The target is a phage tail assembly protein from Achromobacter, and the sequence used here may represent one domain of it. The site is largely helical, with a hydrophobic surface bordered by polar side chains and a stretch rich in glycine and acidic residues. The binder is a nanobody (VHH) of 120 residues.

Target sequence: MPKKEIPDELTITLRKTVTLGQGSDAETFTELALREPIVEEVLAFNKESGKDAGDALRKLIAKVSGTPIAVISRIGARDFTTAANYLTSFMGGDEDEAGDEDEETGAGK

Starting design: QVQLVESGGGVVQPGRSLRLSCAASGFISRVIIMGWYRQAPGKQRELVASITSRSGLPNYADSVKGRFTISRDNSKNTMYLQMNSLKPEDTAVYYCAKLVFEDGGFKWYWGQGTQVTVSS

A model of the two together, with the target as the first chain:
Amino acid sequence: MPKKEIPDELTITLRKTVTLGQGSDAETFTELALREPIVEEVLAFNKESGKDAGDALRKLIAKVSGTPIAVISRIGARDFTTAANYLTSFMGGDEDEAGDEDEETGAGK
Amino acid sequence: QVQLVESGGGVVQPGRSLRLSCAASGFISRVIIMGWYRQAPGKQRELVASITSRSGLPNYADSVKGRFTISRDNSKNTMYLQMNSLKPEDTAVYYCAKLVFEDGGFKWYWGQGTQVTVSS
């Protein structure tokens, strides 16, 4: 069965923007630009996930997006889930389940 | 409901080998990490070995590096732990586990455990 290809990059426009700092030093974050994690980053996630998988994931998102972890902690839950789904697809067997859905091709539903 | 079932535990002499197997009673979707944990009497459960589901990237506790090997056979939906050069310190209940990310959250599936005893 052909497998759905995971995009090399994913840019998420934040539904809820995040501003860090005050005054002239304030920085507003409007998007997350995600890339495929490298082997070292996946290994770090694997090691840390046994203690707290949610914290391990926030750290991974921060690393692959170049975005401060304080920002990641303040994004909306739907945007977090989108980022999480993208990054965990490089680690899990989602394509076996998603591949069955994709093999139905004409469903589009 | 899906259950993980370990097998292959037993009593062995130091320096011997055992191979543990972990089978699932059904399909678990969206598994991202699978692995083995152990718990000795009076101690907390600790990681032994884990592997990412898609890319097969293993992580080992320092105490087992070079002696234990995690592997899997996708055709049989089975995960293995090869334990070589066993020591009395390896005596513990061994649990297989799978980490799933679904519905915006993480969930661990655990087996009931299999006893490994290393003694003369």

Numbering is sequential along each chain and follows no antibody scheme. At the outset, the binder's CDR1 lies against target F45, N46, T88, M91 and G92, while CDR2 reaches from target V39 and K47 across to M91. CDR3 covers target F45, G50, A53, G54, L57, A84 and T88. All structures and outcomes are computed rather than measured, so real binding may differ. Each round mutates the working design, the best one so far, and is judged against it.

## Round 1: position 106

With F106D, the modelled interface deteriorates sharply. The CDR3 phenylalanine rests on target F45, A53, G54 and L57, whereas the aspartate variant cannot be placed reliably. A short, charged side chain probably covers little of this nonpolar patch and is costly to remove from water.

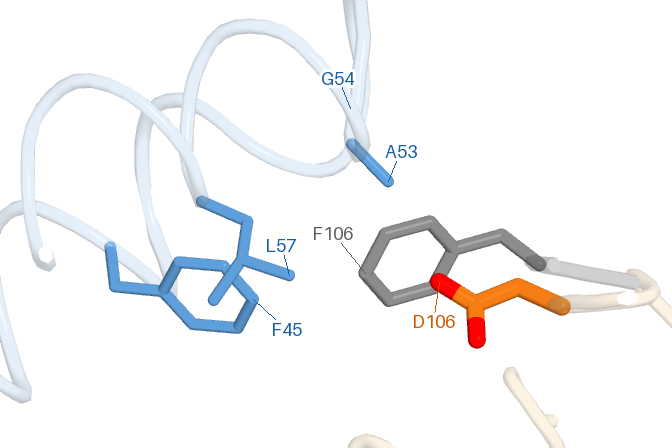
F106D is overlaid on the earlier pose, with the old side chain gray, the new one orange, and target F45, A53, G54 and L57 blue. Only one of the repeated predictions is pictured each time, with dashes for its possible hydrogen bonds; the discussion ignores those that don't recur across predictions.

## Round 2: positions 59 and 108

N59Q+W108Q leaves the modelled interface about as good as before and is not kept. In CDR2, Q59 reaches target N46 as well as K47, while CDR3 gives up the tryptophan's contact with target G50. The binder shifts and gains contacts elsewhere, including a hydrogen bond from its R54 to the backbone of target S89, so gains and losses may cancel.

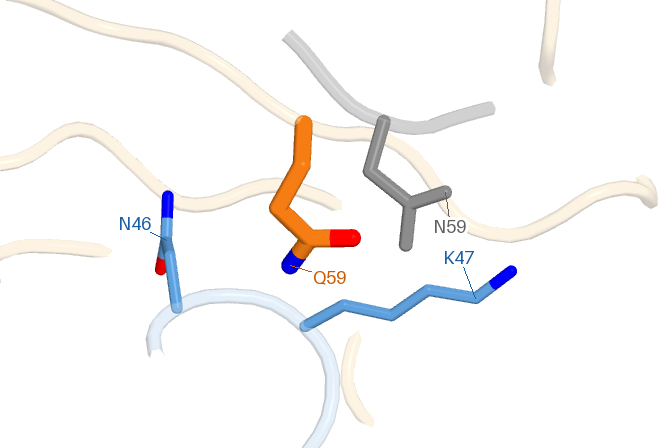
N59Q is shown beside target N46 and K47.

## Round 3: positions 32, 50 and 59

I32W+S50I+N59Y is computed to be strongly unfavorable. Beforehand, binder I32 sits against target F45, T88, M91 and G92, binder S50 hydrogen-bonds to target N46, and binder N59 touches target K47. Afterwards, no dependable arrangement emerges. Crowding by the larger rings and loss of the serine hydroxyl are both plausible causes, but they cannot be separated.

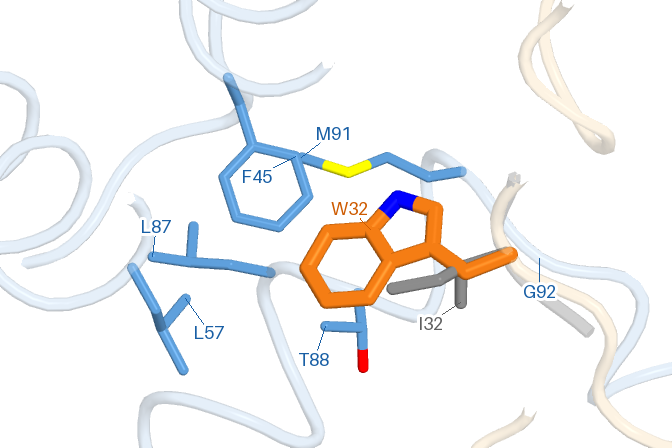
I32W is overlaid on the earlier pose near target F45, T88, M91 and G92.

## Round 4: positions 53 and 99

S53T+L99I makes the modelled interface deteriorate severely. In the working design, S53 of CDR2 shares a backbone hydrogen bond with target M91, and L99 of CDR3 leans on target A53. The variant's placement is uncertain. Both mutations look conservative, but each adds a branch next to the backbone, which may disturb a closely fitted loop.

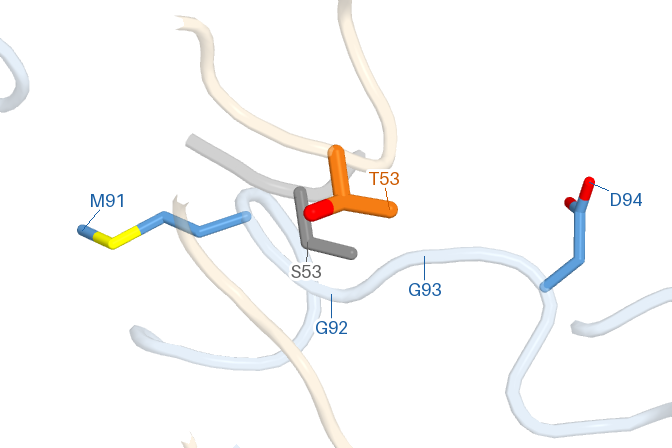
S53T appears with target M91, G92, G93 and D94.

## Round 5: positions 29, 30 and 59

The combination S29L+R30L+N59P is computed to be highly unfavorable. In CDR1, S29 has no lasting contact and R30 only grazes target N85, while N59 in CDR2 meets target K47. The mutated binder finds no convincing position. Proline may distort the strand after the CDR2 loop, although the two leucines could also be responsible.

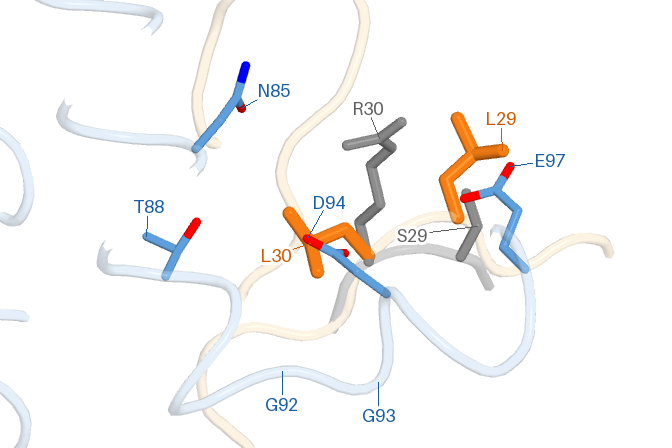
S29L and R30L are overlaid on the earlier pose near target N85, T88, G92 and D94.

## Round 6: position 30

R30Y is computed to be roughly neutral and is not retained. Where arginine only brushes target N85, tyrosine lies against target T88 and S89 and hydrogen-bonds to the latter's backbone. The binder also moves, and its K98 forms a salt bridge with target E95. These added contacts do not explain why there is no benefit.

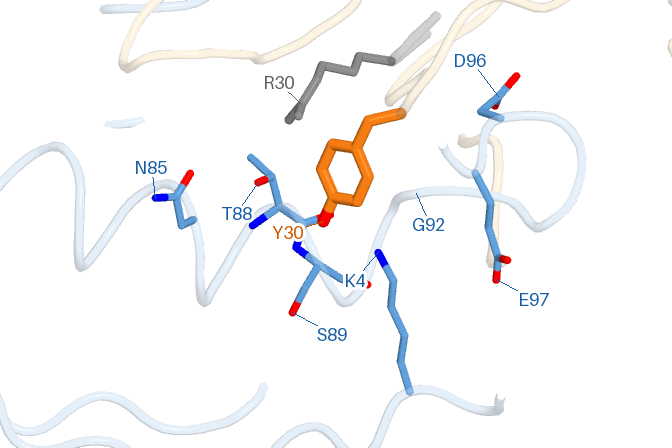
R30Y is shown with nearby target residues, including N85, T88 and S89.

## Round 7: position 32

After I32L, the modelled interface neither improves nor deteriorates appreciably, and isoleucine stays. Of target F45, T88, M91 and G92, leucine retains only T88. As the binder shifts, its S53 loses the hydrogen bond to target M91 and its R54 gains one to the backbone of target S89. A similar aliphatic side chain thus seems tolerable here.

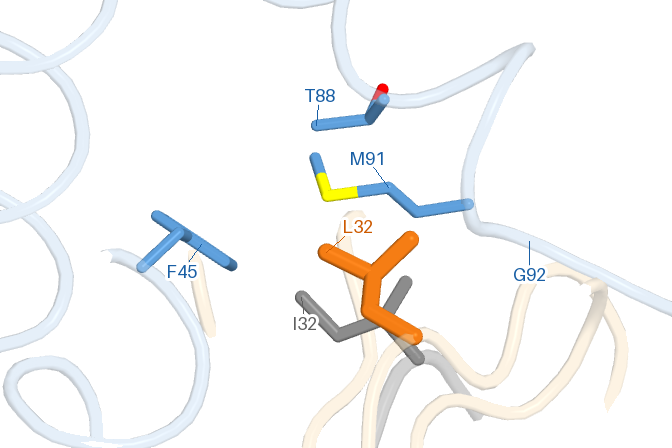
I32L is drawn with target F45, T88, M91 and G92.

## Round 8: positions 32, 33 and 101

The modelled interface deteriorates greatly under I32T+I33S+F101S. The two CDR1 isoleucines share target F45, and F101 of CDR3 covers target A84 and T88. With small polar residues in their place, the complex is poorly defined. The likely cause is lost hydrophobic contact, though no single mutation can be blamed.

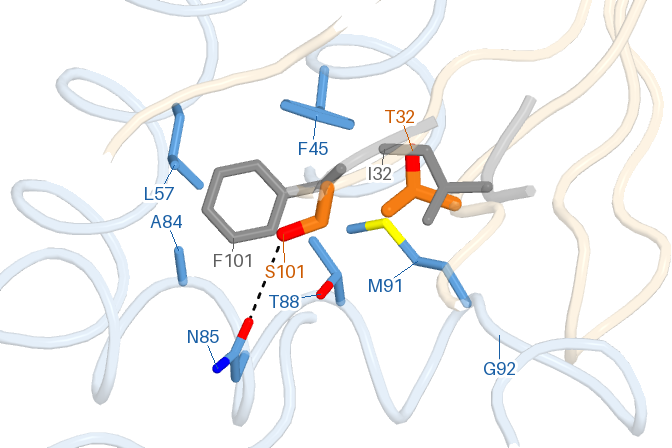
I32T and F101S appear near target F45, A84, T88 and M91.

## Round 9: position 106

F106R is computed to be very unfavorable. The ring that covers target F45, A53, G54 and L57 is gone, and no reliable pose remains. Since aspartate fares similarly, this patch appears to resist charge of either sign, even on a long side chain.

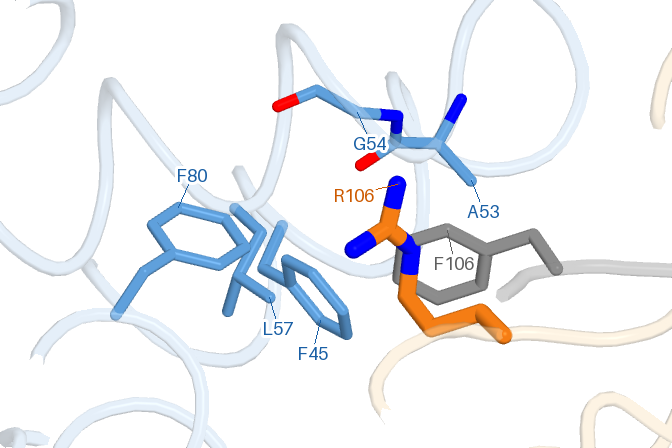
F106R is shown among target F45, A53, G54, L57 and F80.

## Round 10: positions 107 and 108

With K107E+W108Q, the modelled interface improves, and both mutations enter the working design. Neither new CDR3 residue holds a target contact, and the tryptophan's contact with target G50 disappears. The binder resettles: its S50 adds a backbone hydrogen bond to target N46, its L57 reaches target L43, and its F101 meets target L57, while its F106 leaves target F45. The benefit therefore seems indirect. W108Q also occurs in the neutral round 2, which hints at a role for K107E without isolating it.

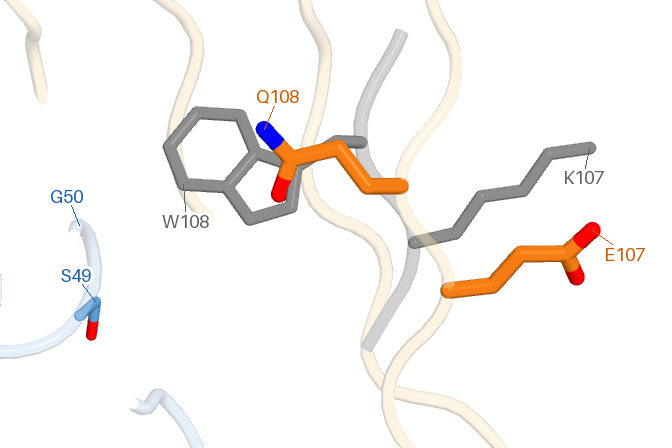
K107E and W108Q are drawn with target S49 and G50.

## Round 11: position 52

T52V is computed to be favorable and is carried forward. Threonine at this CDR2 position touches only target N46, whereas valine, in a shifted pose, also contacts target V42 and M91. Exchanging a hydroxyl for a methyl group preserves the shape and probably suits these nonpolar neighbors better.

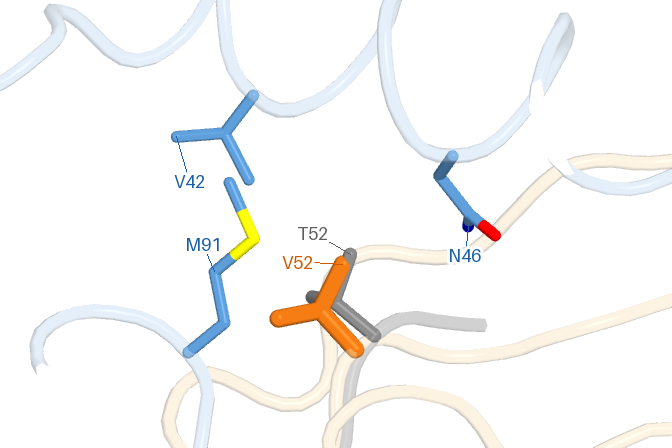
T52V appears beside target V42, N46 and M91.

## Round 12: positions 32 and 106

I32F+F106I causes the modelled interface to deteriorate steeply. Binder F32 keeps the isoleucine's contacts with target F45, T88 and M91, while binder I106 holds target A53 and L57 but loses G54. The pose shifts and adds contacts elsewhere, so contacts alone hardly explain so large a decline. Preserving hydrophobicity is evidently not enough, and shape may matter at either position.

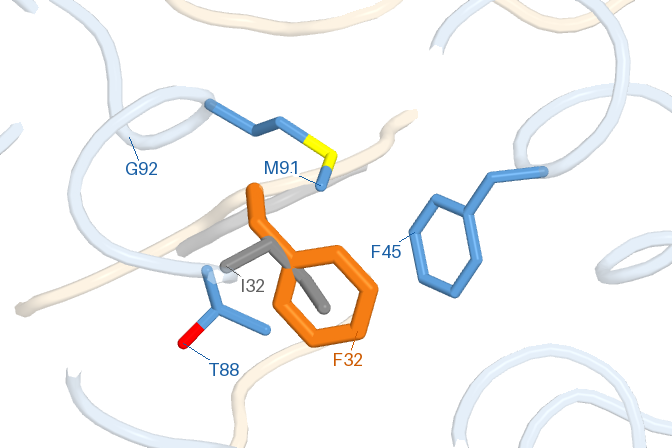
I32F is shown against target F45, T88, M91 and G92.

## Round 13: position 57

The mutation L57N is computed to be strongly unfavorable. This CDR2 leucine covers target V39, V42 and L43, and its backbone hydrogen-bonds to target N46. With asparagine, the binder has no trustworthy placement. The backbone bond could in principle survive, so the loss of nonpolar packing is the likelier cause.

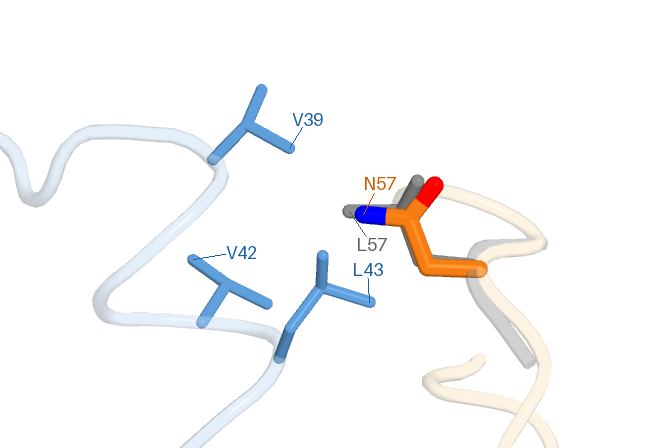
L57N is overlaid on the earlier pose beside target V39, V42 and L43.

## Round 14: position 50

Under S50N, the modelled interface deteriorates. Serine bonds to target N46 through both its backbone and its hydroxyl. Asparagine still hydrogen-bonds to that residue, now including the target's backbone, but the binder moves. The smaller serine may allow a better approach.

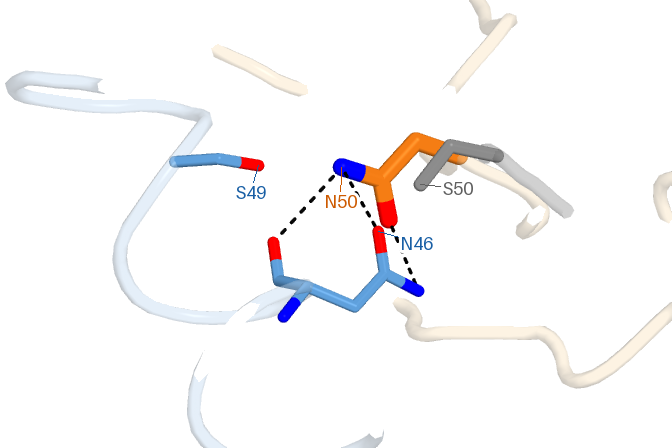
S50N is drawn with target N46 and S49.

## Round 15: positions 55, 103 and 105

S55Q+D103G+G105S improves the modelled interface, and all three mutations are kept. In CDR2, Q55 hydrogen-bonds to the backbone of target F90, where serine has no stable partner. In CDR3, the marginal contact of D103 with target T81 vanishes, and position 105 remains without a lasting contact. Target F45 regains binder F106 and loses binder I32. Glutamine's longer reach is a plausible explanation, but altered CDR3 flexibility or charge could also contribute.

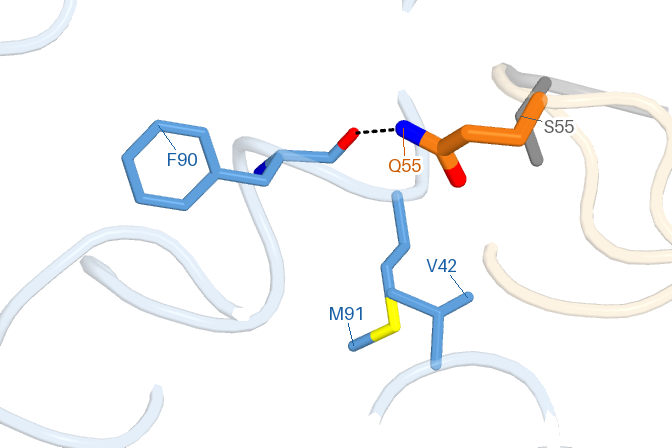
S55Q appears with target V42, F90 and M91.

## Round 16: positions 28, 32 and 106

I28V+I32L+F106R is computed to be highly unfavorable, leaving no well-defined complex. Binder I28 has no regular contact to lose, and binder I32, which touches target T88 and M91, tolerates leucine in round 7. Suspicion falls on F106R, which is damaging alone in round 9 and again replaces the ring on target F45, A53, G54 and L57 with a charge.

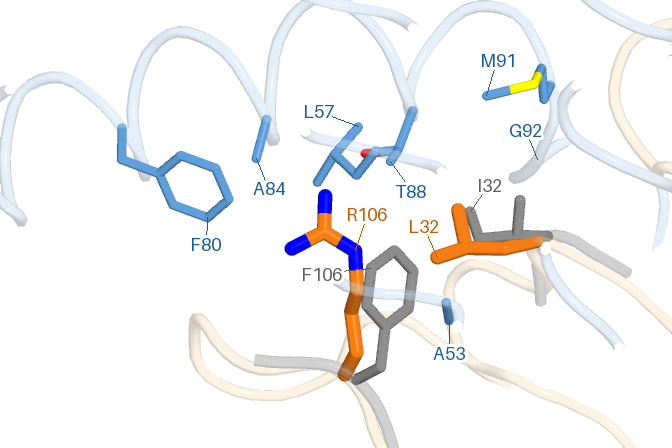
I32L and F106R are overlaid on the earlier pose near target A53, L57, T88 and M91.

## Round 17: position 99

With L99Y, the modelled interface deteriorates drastically. Leucine fits against target A53, whereas the tyrosine variant cannot be positioned with confidence. Its long, rigid ring may not fit so near the helix. Round 4, which includes isoleucine here, is also consistent with a need for leucine's particular shape.

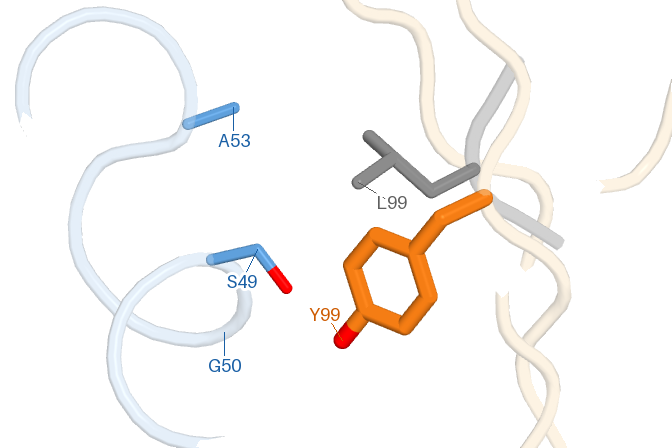
L99Y is shown beside target S49, G50 and A53.

## The resulting design

The best design is the working design from round 15, carrying T52V+S55Q+D103G+G105S+K107E+W108Q. It is computed to be far more favorable than the start, although its interface is predicted with only moderate confidence.

Final design: QVQLVESGGGVVQPGRSLRLSCAASGFISRVIIMGWYRQAPGKQRELVASIVSRQGLPNYADSVKGRFTISRDNSKNTMYLQMNSLKPEDTAVYYCAKLVFEGGSFEQYWGQGTQVTVSS

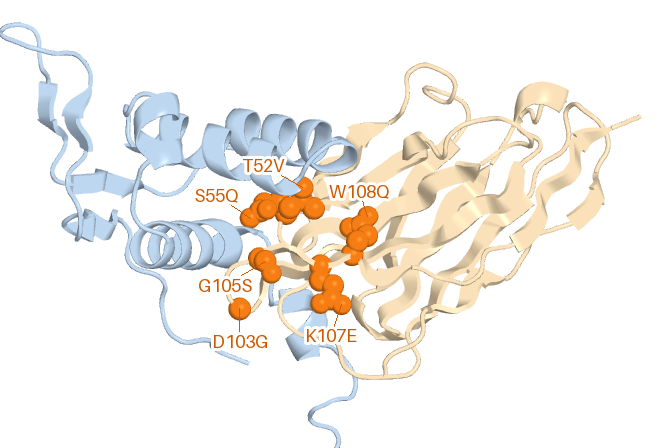
The whole final complex is shown with the target pale blue, the binder pale orange, and side chains that differ from the start as orange spheres.

## What the target wants from a binder

The predictions favor closely fitted hydrophobic side chains in all three loops. In CDR3, these are phenylalanine at 106 over target F45, A53, G54 and L57, leucine at 99 against target A53, and phenylalanine at 101 on target A84 and T88. In CDR2, valine at 52 and leucine at 57 cover the surface around target V42. CDR1 supplies aliphatic residues at 32, against target T88 and M91, and at 33, against target F45 and N46. The evidence for binder positions 33 and 101 comes only from a combined mutation.

Polar contacts complete the modelled interface. A small serine at binder position 50 suits target N46, and binder Q55 reaches the backbone of target F90. In the final design, binder R54 bonds to the backbone of target M91 and G92 and forms a salt bridge with target D94, while binder S53 hydrogen-bonds to target E95.

The predictions disfavor charge at binder position 106, a polar amide at 57, tyrosine at 99 and the larger asparagine at 50. Extra contacts alone bring no assured gain: what the models favor is a side chain whose size, shape and polarity match the patch it faces.